Target: Mutator family transposase, from Methylobacterium durans

Target sequence: MTPATRCSRTIEHLSALTTSDVAHRVVQALDELEDAYPDRSDRVIAMEDVLQTFVRSRAGKERKAPFARFVYVTINRRLSVVR

Starting binder: SSKELYYRVEDLYVRIEFIVENSNISERVKRRFRRILRRVKRKFKREFRRGESDEEELRRLEEVLIEYASRVLRSSDPTAVAEELIRELEKFVD

Predicted starting complex, target first:
Amino acid sequence: MTPATRCSRTIEHLSALTTSDVAHRVVQALDELEDAYPDRSDRVIAMEDVLQTFVRSRAGKERKAPFARFVYVTINRRLSVVR
Amino acid sequence: SSKELYYRVEDLYVRIEFIVENSNISERVKRRFRRILRRVKRKFKREFRRGESDEEELRRLEEVLIEYASRVLRSSDPTAVAEELIRELEKFVD
Repeated sequence: MTPATRCSRTIEHLSALTTSDVAHRVVQALDELEDAYPDRSDRVIAMEDVLQTFVRSRAGKERKAPFARFVYVTINRRLSVVR
Repeated sequence: SSKELYYRVEDLYVRIEFIVENSNISERVKRRFRRILRRVKRKFKREFRRGESDEEELRRLEEVLIEYASRVLRSSDPTAVAEELIRELEKFVD
């Protein structure tokens, strides 16, 4: 299982939870993804893969839902920093 | 650009709102946070619409929102951190 696939599955799992630590766990999953790719180009590709997987997911298609907005903003912010 | 900065701040509002709402923070403090953030949003949105954005002030707001998102996520006492965030946000509208 690639780090990108692991990250995407973690975010999907978190989309179904109502616990108070969901925001932290999303951030942690993205940190672990970035840590898996010391090369900047690979990191961008992996993060774009996670973003595109989320765009196609049930949770990501609910674009106005607070969870989806949080994930979109967080990933796009990280991409703007890395690029 | 001032436009790019404004939109980055709007994204940061989404992020901090989610973090505060989904942290172990007292409901009273969450209500205070919602109230002050609404005032801050209205002020900066109005200034942006009028072409009157103060870039230095927006950068300070950006820094506060970034710093406090991290602190709320990491803190063993997120209610206390949120109270500090509220006080920092009040400086922008007082």

Everything below, structures and outcomes alike, is computed; no assay has tested whether any of these designs binds.

### Round 1: F18→M / I66→L

The starting design is the first incumbent. Its model gives no trustworthy placement on the target, so the contacts of F18 (helix 1) and I66 (helix 3) are unknown. F18→M trades an aromatic ring for a flexible, sulfur-containing chain, and I66→L moves a branch point in a greasy side chain of the same size. What does the pair do?

Prediction: the double change is predicted to bind worse, and the incumbent stays. The variant has no reliable placement either, so there are no contacts to explain the drop, and the two changes can't be told apart.

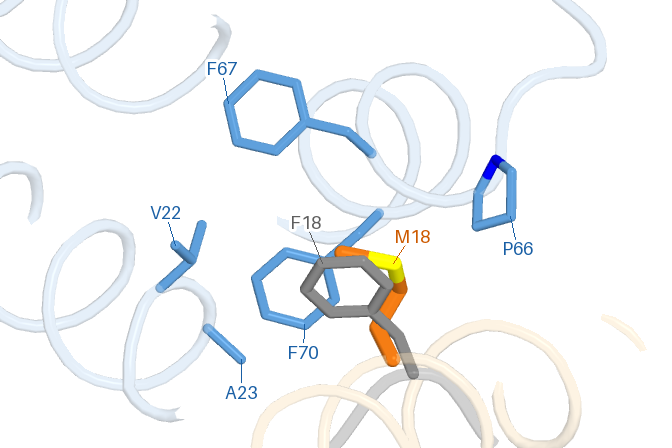
F18→M in close-up, with the old side chain in gray, the new one in orange and the target's V22, A23, P66, F67 and F70 in blue. In every panel, a dashed line is a polar contact in that particular model; some don't hold up in repeat predictions, and the text doesn't count them.

### Round 2: D11→N / I66→R

D11 is on helix 1 of the binder and I66 on helix 3; neither has a dependable contact in the incumbent's model. D11→N removes a negative charge while keeping a similar size. I66→R swaps a greasy side chain for a long, positively charged one. Does the binder gain from carrying less negative and more positive charge?

Prediction: predicted affinity falls, and neither change is kept. With no trustworthy pose before or after, the model offers no reason, and the loss can't be assigned to either position.

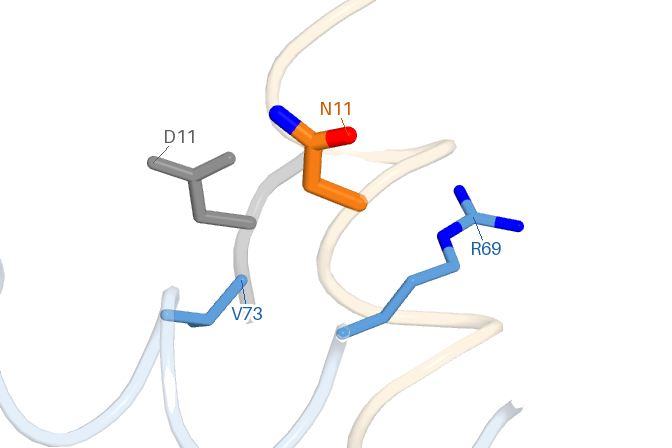
D11→N in close-up, with the target's R69 and V73 drawn.

### Round 3: D11→A / L73→F

Position 11 changes again, this time to alanine, which has neither charge nor much bulk. On helix 3, L73→F puts a larger aromatic ring in place of leucine. The old contacts of both residues are still unknown. Is a smaller residue on one helix and a bigger one on the other a good exchange?

Prediction: this pair is predicted to be damaging, so the incumbent stands. Once more the variant can't be placed reliably, and its contacts leave the result unexplained.

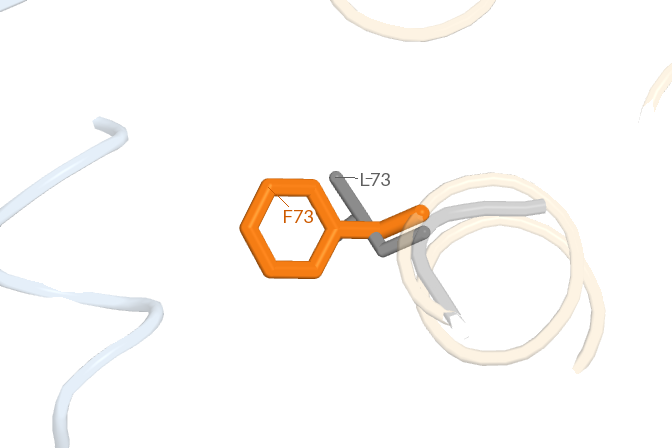
L73→F in close-up, with the old binder laid onto the new pose and no target residue close enough to be drawn.

### Round 4: R15→E

A single change on helix 1 reverses a charge: the positive R15 becomes a negative glutamate. What R15 touches is not known, because the incumbent still lacks a dependable pose. How much can one charge matter?

Prediction: a great deal. R15→E is predicted to be strongly advantageous and becomes the new incumbent. The model now places the binder with confidence. E15 lies against the target's F70, V73 and R77, forms a hydrogen bond to T74 and makes a salt bridge with R77. The likely reason is charge: a negative side chain can pair with the target's R77, where a positive one would tend to repel it. As the only change in the round, it earns the credit alone.

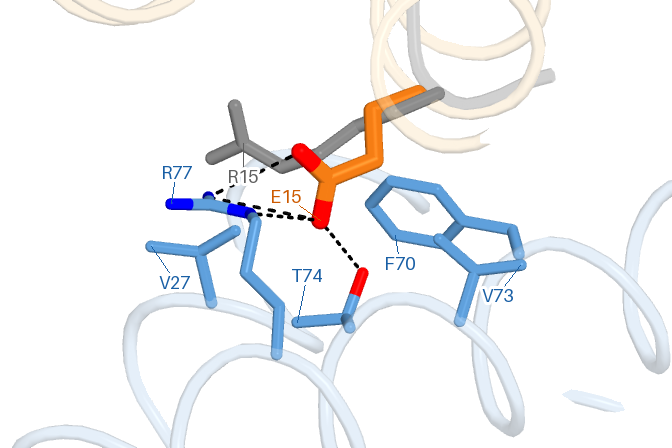
R15→E in close-up, with the target's V27, F70, V73, T74 and R77 drawn.

### Round 5: E15→D / L73→F

In the incumbent, E15 holds the salt bridge with the target's R77, the hydrogen bond to T74 and the contacts with F70 and V73. L73, on helix 3, nestles against the target's A23, H24 and V27. E15→D keeps the negative charge on a shorter side chain, and L73→F brings back the larger ring. Is the charge enough by itself?

Prediction: predicted affinity falls sharply, and the incumbent stays. The variant loses its reliable placement, so neither new residue has contacts that can be trusted. Aspartate's shorter reach may cost it the partners that glutamate holds, but phenylalanine arrives at the same time and could share the blame.

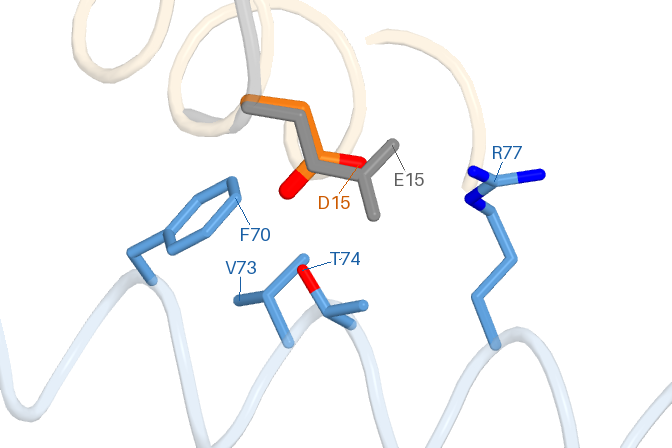
E15→D in close-up, with the variant laid onto the earlier design's pose and the target's F70, V73, T74 and R77 drawn.

### Round 6: S23→Q / I66→L

S23 sits in the loop after helix 1, where it only grazes the target's S20. I66, on helix 3, has no lasting contact with the target. S23→Q offers a longer polar side chain, and I66→L reshapes a greasy one without changing its size. Can two positions at the margin add anything?

Prediction: the pair is predicted to bind better, and both changes are carried forward. Q23 touches S20 and H24, though lightly, while L66 now rests against the target's R77. Leucine's different branching may let it reach R77 where isoleucine did not. The gain still belongs to the pair, since neither change is tried alone.

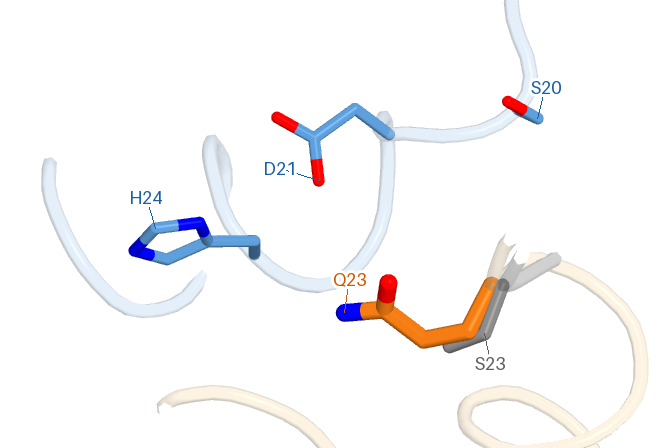
S23→Q in close-up, with the target's S20, D21 and H24 drawn.

### Round 7: L12→A / V14→L

Both residues are on helix 1. L12 makes slight contact with the target's R77, while V14 sits firmly against R69 and V73. L12→A trims a side chain, and V14→L enlarges one. Does shifting bulk from one position to the other help?

Prediction: the swap is predicted to bind worse, and the incumbent is unchanged. A12 has no lasting contact, and L14, despite its extra size, meets R69 and V73 only lightly. Weaker greasy contact on this face of helix 1 is a plausible cause, with the share of each change unresolved.

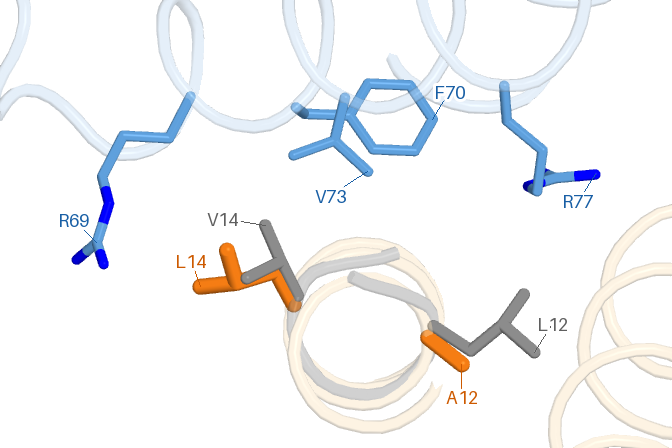
V14→L and L12→A in close-up, with the target's R69, F70, V73 and R77 drawn.

### Round 8: D11→F / E15→L

D11 lies against the target's V73. E15 still supplies the salt bridge with R77, the hydrogen bond to T74 and the contacts with F70 and V73. Here both negative side chains on helix 1 become greasy, one aromatic and one not. With F70 and V73 so near, would grease serve better than charge?

Prediction: no; the double change is predicted to be severely damaging and is dropped. The reliable pose disappears, and with it any dependable contacts for F11 or L15. Leucine can't form a salt bridge with R77, which probably matters, although the effect of F11 isn't separated.

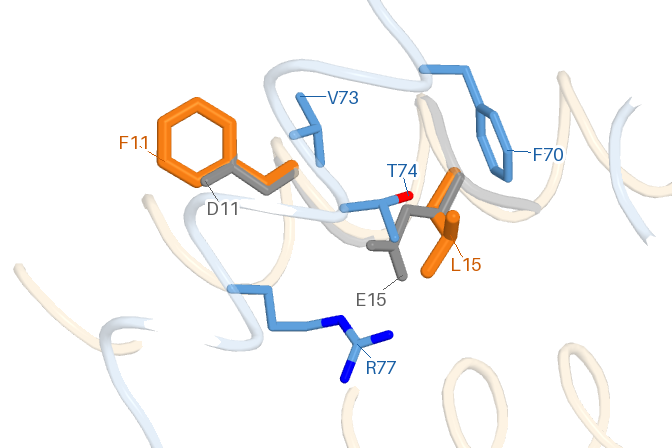
E15→L and D11→F in close-up, with the variant laid onto the earlier design's pose and the target's F70, V73, T74 and R77 drawn.

### Round 9: N22→S

N22 is near the end of helix 1 and makes only light contact with the target's S20 and D21. N22→S leaves a smaller polar side chain there. Does the interface notice?

Prediction: hardly. The change is predicted to be tolerated, with affinity about level, and the incumbent is kept. S22 still touches S20 and D21 lightly and also reaches A23, while the hydrogen bond from the binder's E15 to T74 is missing from this model. One small polar residue replacing another at a lightly used position probably accounts for the small effect.

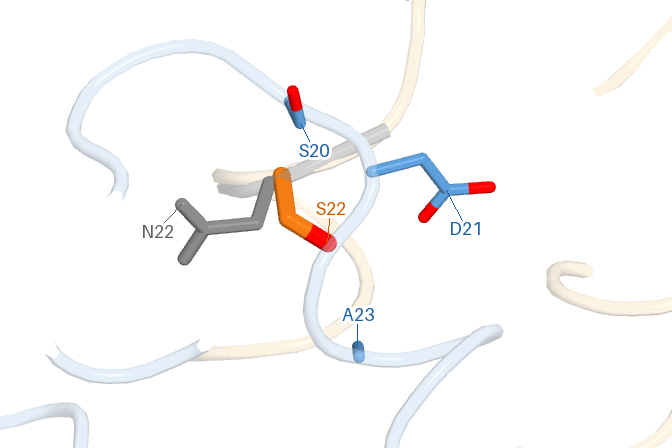
N22→S in close-up, with the target's S20, D21 and A23 drawn.

### Round 10: D11→N / Q23→S

D11 leans on the target's V73, and Q23 lightly touches S20 and H24. D11→N removes a negative charge at nearly constant size. Q23→S returns the loop to its original serine. What happens when one position loses its charge and the other its length?

Prediction: predicted affinity rises, and both changes enter the new incumbent. N11 keeps its contact with V73, while S23 touches only S20 and gives up H24. Those contacts don't explain the gain, and the round doesn't show which change brings it.

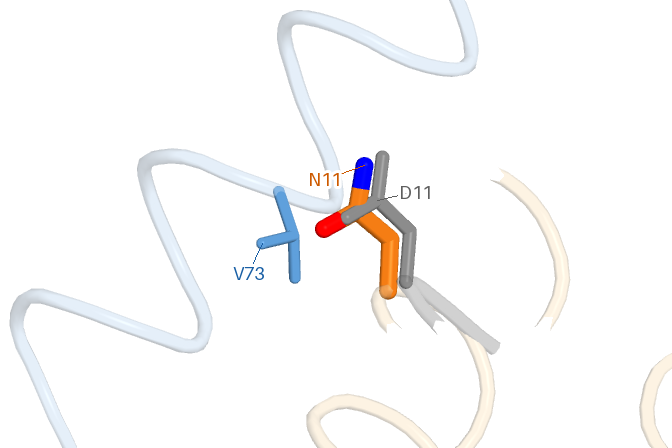
D11→N in close-up, with the target's V73 drawn.

### Round 11: E15→G / F18→S

E15 carries the salt bridge with the target's R77 and the hydrogen bond to T74, along with its contacts with F70 and V73. One turn further along helix 1, F18 is packed among V22, A23, P66, F67 and F70. E15→G removes a side chain altogether, and F18→S replaces a large ring with a small polar group. How much of the binding rests on these two?

Prediction: the pair is predicted to bind far worse, and the incumbent remains. No trustworthy pose survives for either new residue. Losing the charge and the aromatic bulk together is the likely cause, but the round can't divide the loss between them.

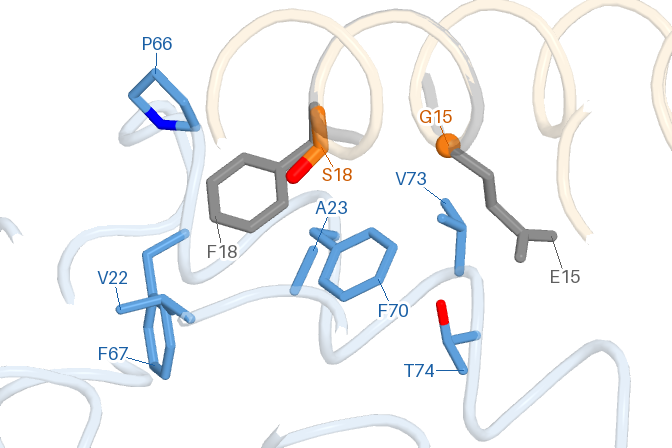
F18→S and E15→G in close-up, with the variant laid onto the earlier design's pose and the target's V22, A23, P66, F67, F70, V73 and T74 drawn.

### Round 12: N11→S / L66→F

N11 rests against the target's V73, and L66 on helix 3 against R77. N11→S shortens a polar side chain, while L66→F introduces a bulky ring. Can both positions hold their contacts?

Prediction: predicted affinity drops steeply, and neither change is kept. S11 touches V73 only lightly, and F66 does little more with R77. Serine's smaller size may explain the weaker contact at position 11, but the overall loss can't be pinned on one change.

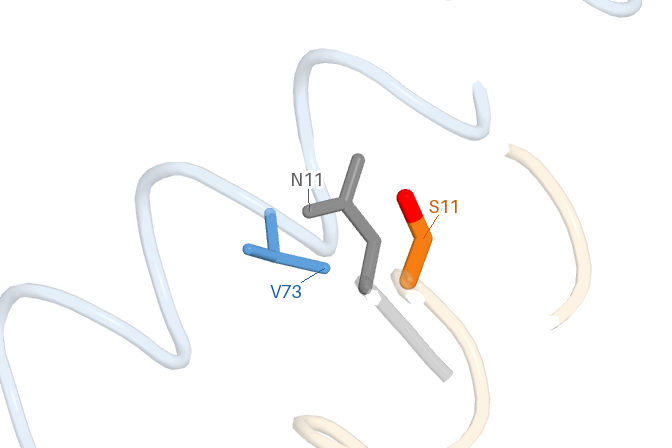
N11→S in close-up, with the target's V73 drawn.

### Round 13: I19→V / L66→F

I19, on helix 1, is pressed against the target's F70, and L66 against R77. I19→V shaves a little from a greasy side chain, and L66→F brings back the ring. Is so small a trim at position 19 harmless in this company?

Prediction: the pair is predicted to be highly damaging, and the incumbent holds. V19 has only slight contact with F70 and A23. F66 does keep R77, but the hydrogen bond between the binder's E15 and T74 is lost. Valine's smaller size may loosen the fit against F70, though F66 can't be cleared.

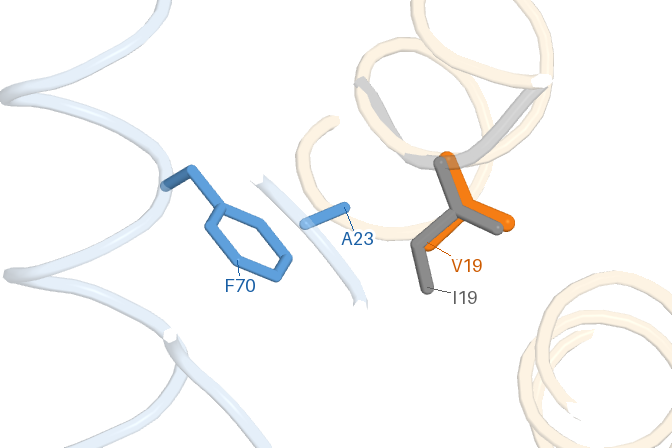
I19→V in close-up, with the target's A23 and F70 drawn.

### Round 14: L12→R / N22→P

L12 grazes the target's R77, and N22 lightly touches T19, S20, D21 and V22. L12→R adds a long positive side chain, and N22→P a rigid residue near the end of helix 1. Can these lightly used positions take such different chemistry?

Prediction: the double change is predicted to bind far worse, so the incumbent stays. The variant has no dependable pose. A positive charge near the target's R77 may be repelled, but the proline could equally be at fault.

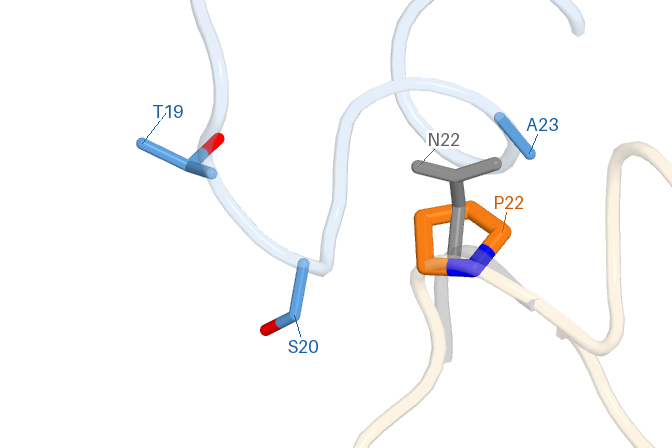
N22→P in close-up, with the variant laid onto the earlier design's pose and the target's T19, S20 and A23 drawn.

### Round 15: N22→H / L73→P

N22 makes its light contacts with the target's T19, S20, D21 and V22. L73, on helix 3, sits against A23, H24 and V27. N22→H brings a larger, ring-bearing polar side chain, and L73→P a compact, rigid one. Does either position have room to improve?

Prediction: the pair is predicted to be strongly advantageous, and both changes are carried forward. H22 now lies against V22, and its backbone hydrogen-bonds with the backbone of V22 and A23. P73 keeps H24 and V27 but gives up A23. Its unchanged neighbor R74 now contacts V27 and forms a salt bridge with D31, despite sitting near the like-charged R78. The new salt bridge may contribute to the gain, which belongs to the pair and can't be split.

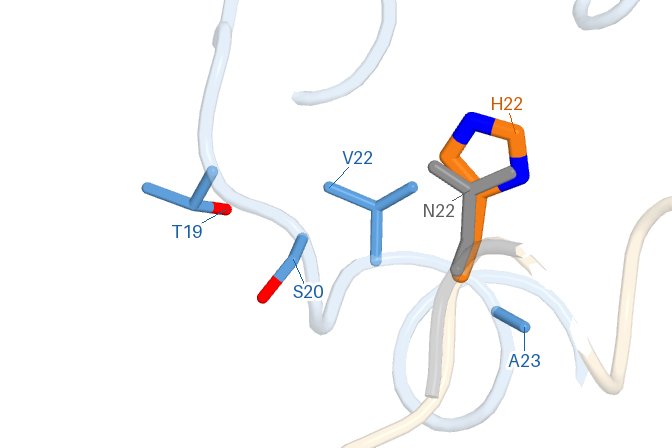
N22→H in close-up, with the target's T19, S20, V22 and A23 drawn.

### Round 16: F18→M

F18 fills a greasy patch made by the target's V22, A23, P66, F67 and F70. F18→M, now tried alone, keeps the side chain greasy but removes the ring. Is grease sufficient here?

Prediction: it is not. Predicted affinity falls heavily, and the incumbent keeps F18. M18 holds on to P66 and F70 but loses V22, A23 and F67. The flexible chain probably fills this patch less well than the flat ring does, and with no other change present, the loss belongs to this one.

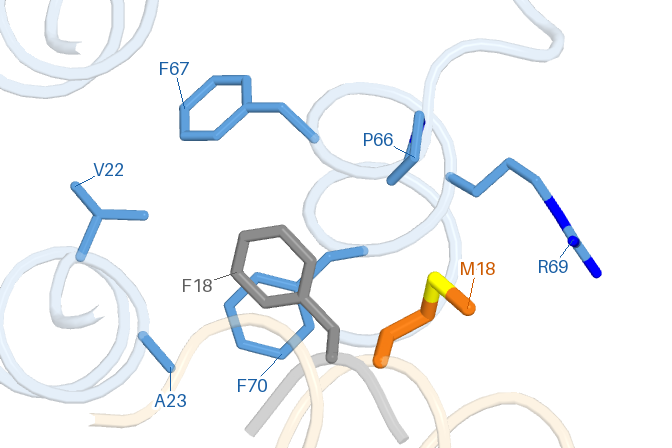
F18→M in close-up, with the target's V22, A23, P66, F67, R69 and F70 drawn.

### The final design

The best design overall is the incumbent from round 15, predicted to bind far better than the start. It differs from the start by D11→N, R15→E, N22→H, I66→L and L73→P.

Final binder: SSKELYYRVENLYVEIEFIVEHSNISERVKRRFRRILRRVKRKFKREFRRGESDEEELRRLEEVLLEYASRVPRSSDPTAVAEELIRELEKFVD

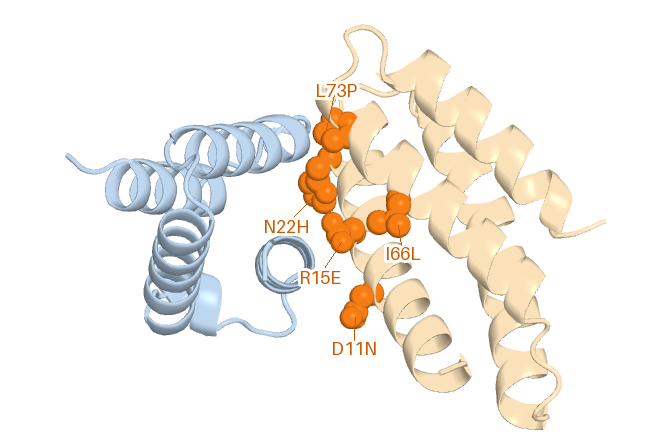
The whole final complex, with the target in pale blue, the binder in pale orange and the side chains that differ from the start shown as orange spheres.

### What this target wants from a binder

The predictions favor a first helix that combines one well-placed negative charge with a greasy face. Position 15 is the clearest case: glutamate pairs with the target's R77 and bonds to T74, and arginine there is far worse. Aspartate, leucine and glycine also fail, each alongside another change. Position 18 wants phenylalanine among V22, A23, P66, F67 and F70; methionine alone is a heavy loss.

Around these two, the predictions favor keeping V14 against R69 and V73, and I19 against F70, though their replacements were tested only in pairs. N11 suits the contact with V73, again with shared credit. Position 22 tolerates serine, and histidine is part of a large gain.

On helix 3, leucine at 66 and proline at 73 both belong to winning pairs, while phenylalanine at either position appears only in losing ones. R74 offers a salt bridge to D31. What to avoid, then, is positive charge facing R77, a shortened or missing acid at 15, and the loss of the ring at 18.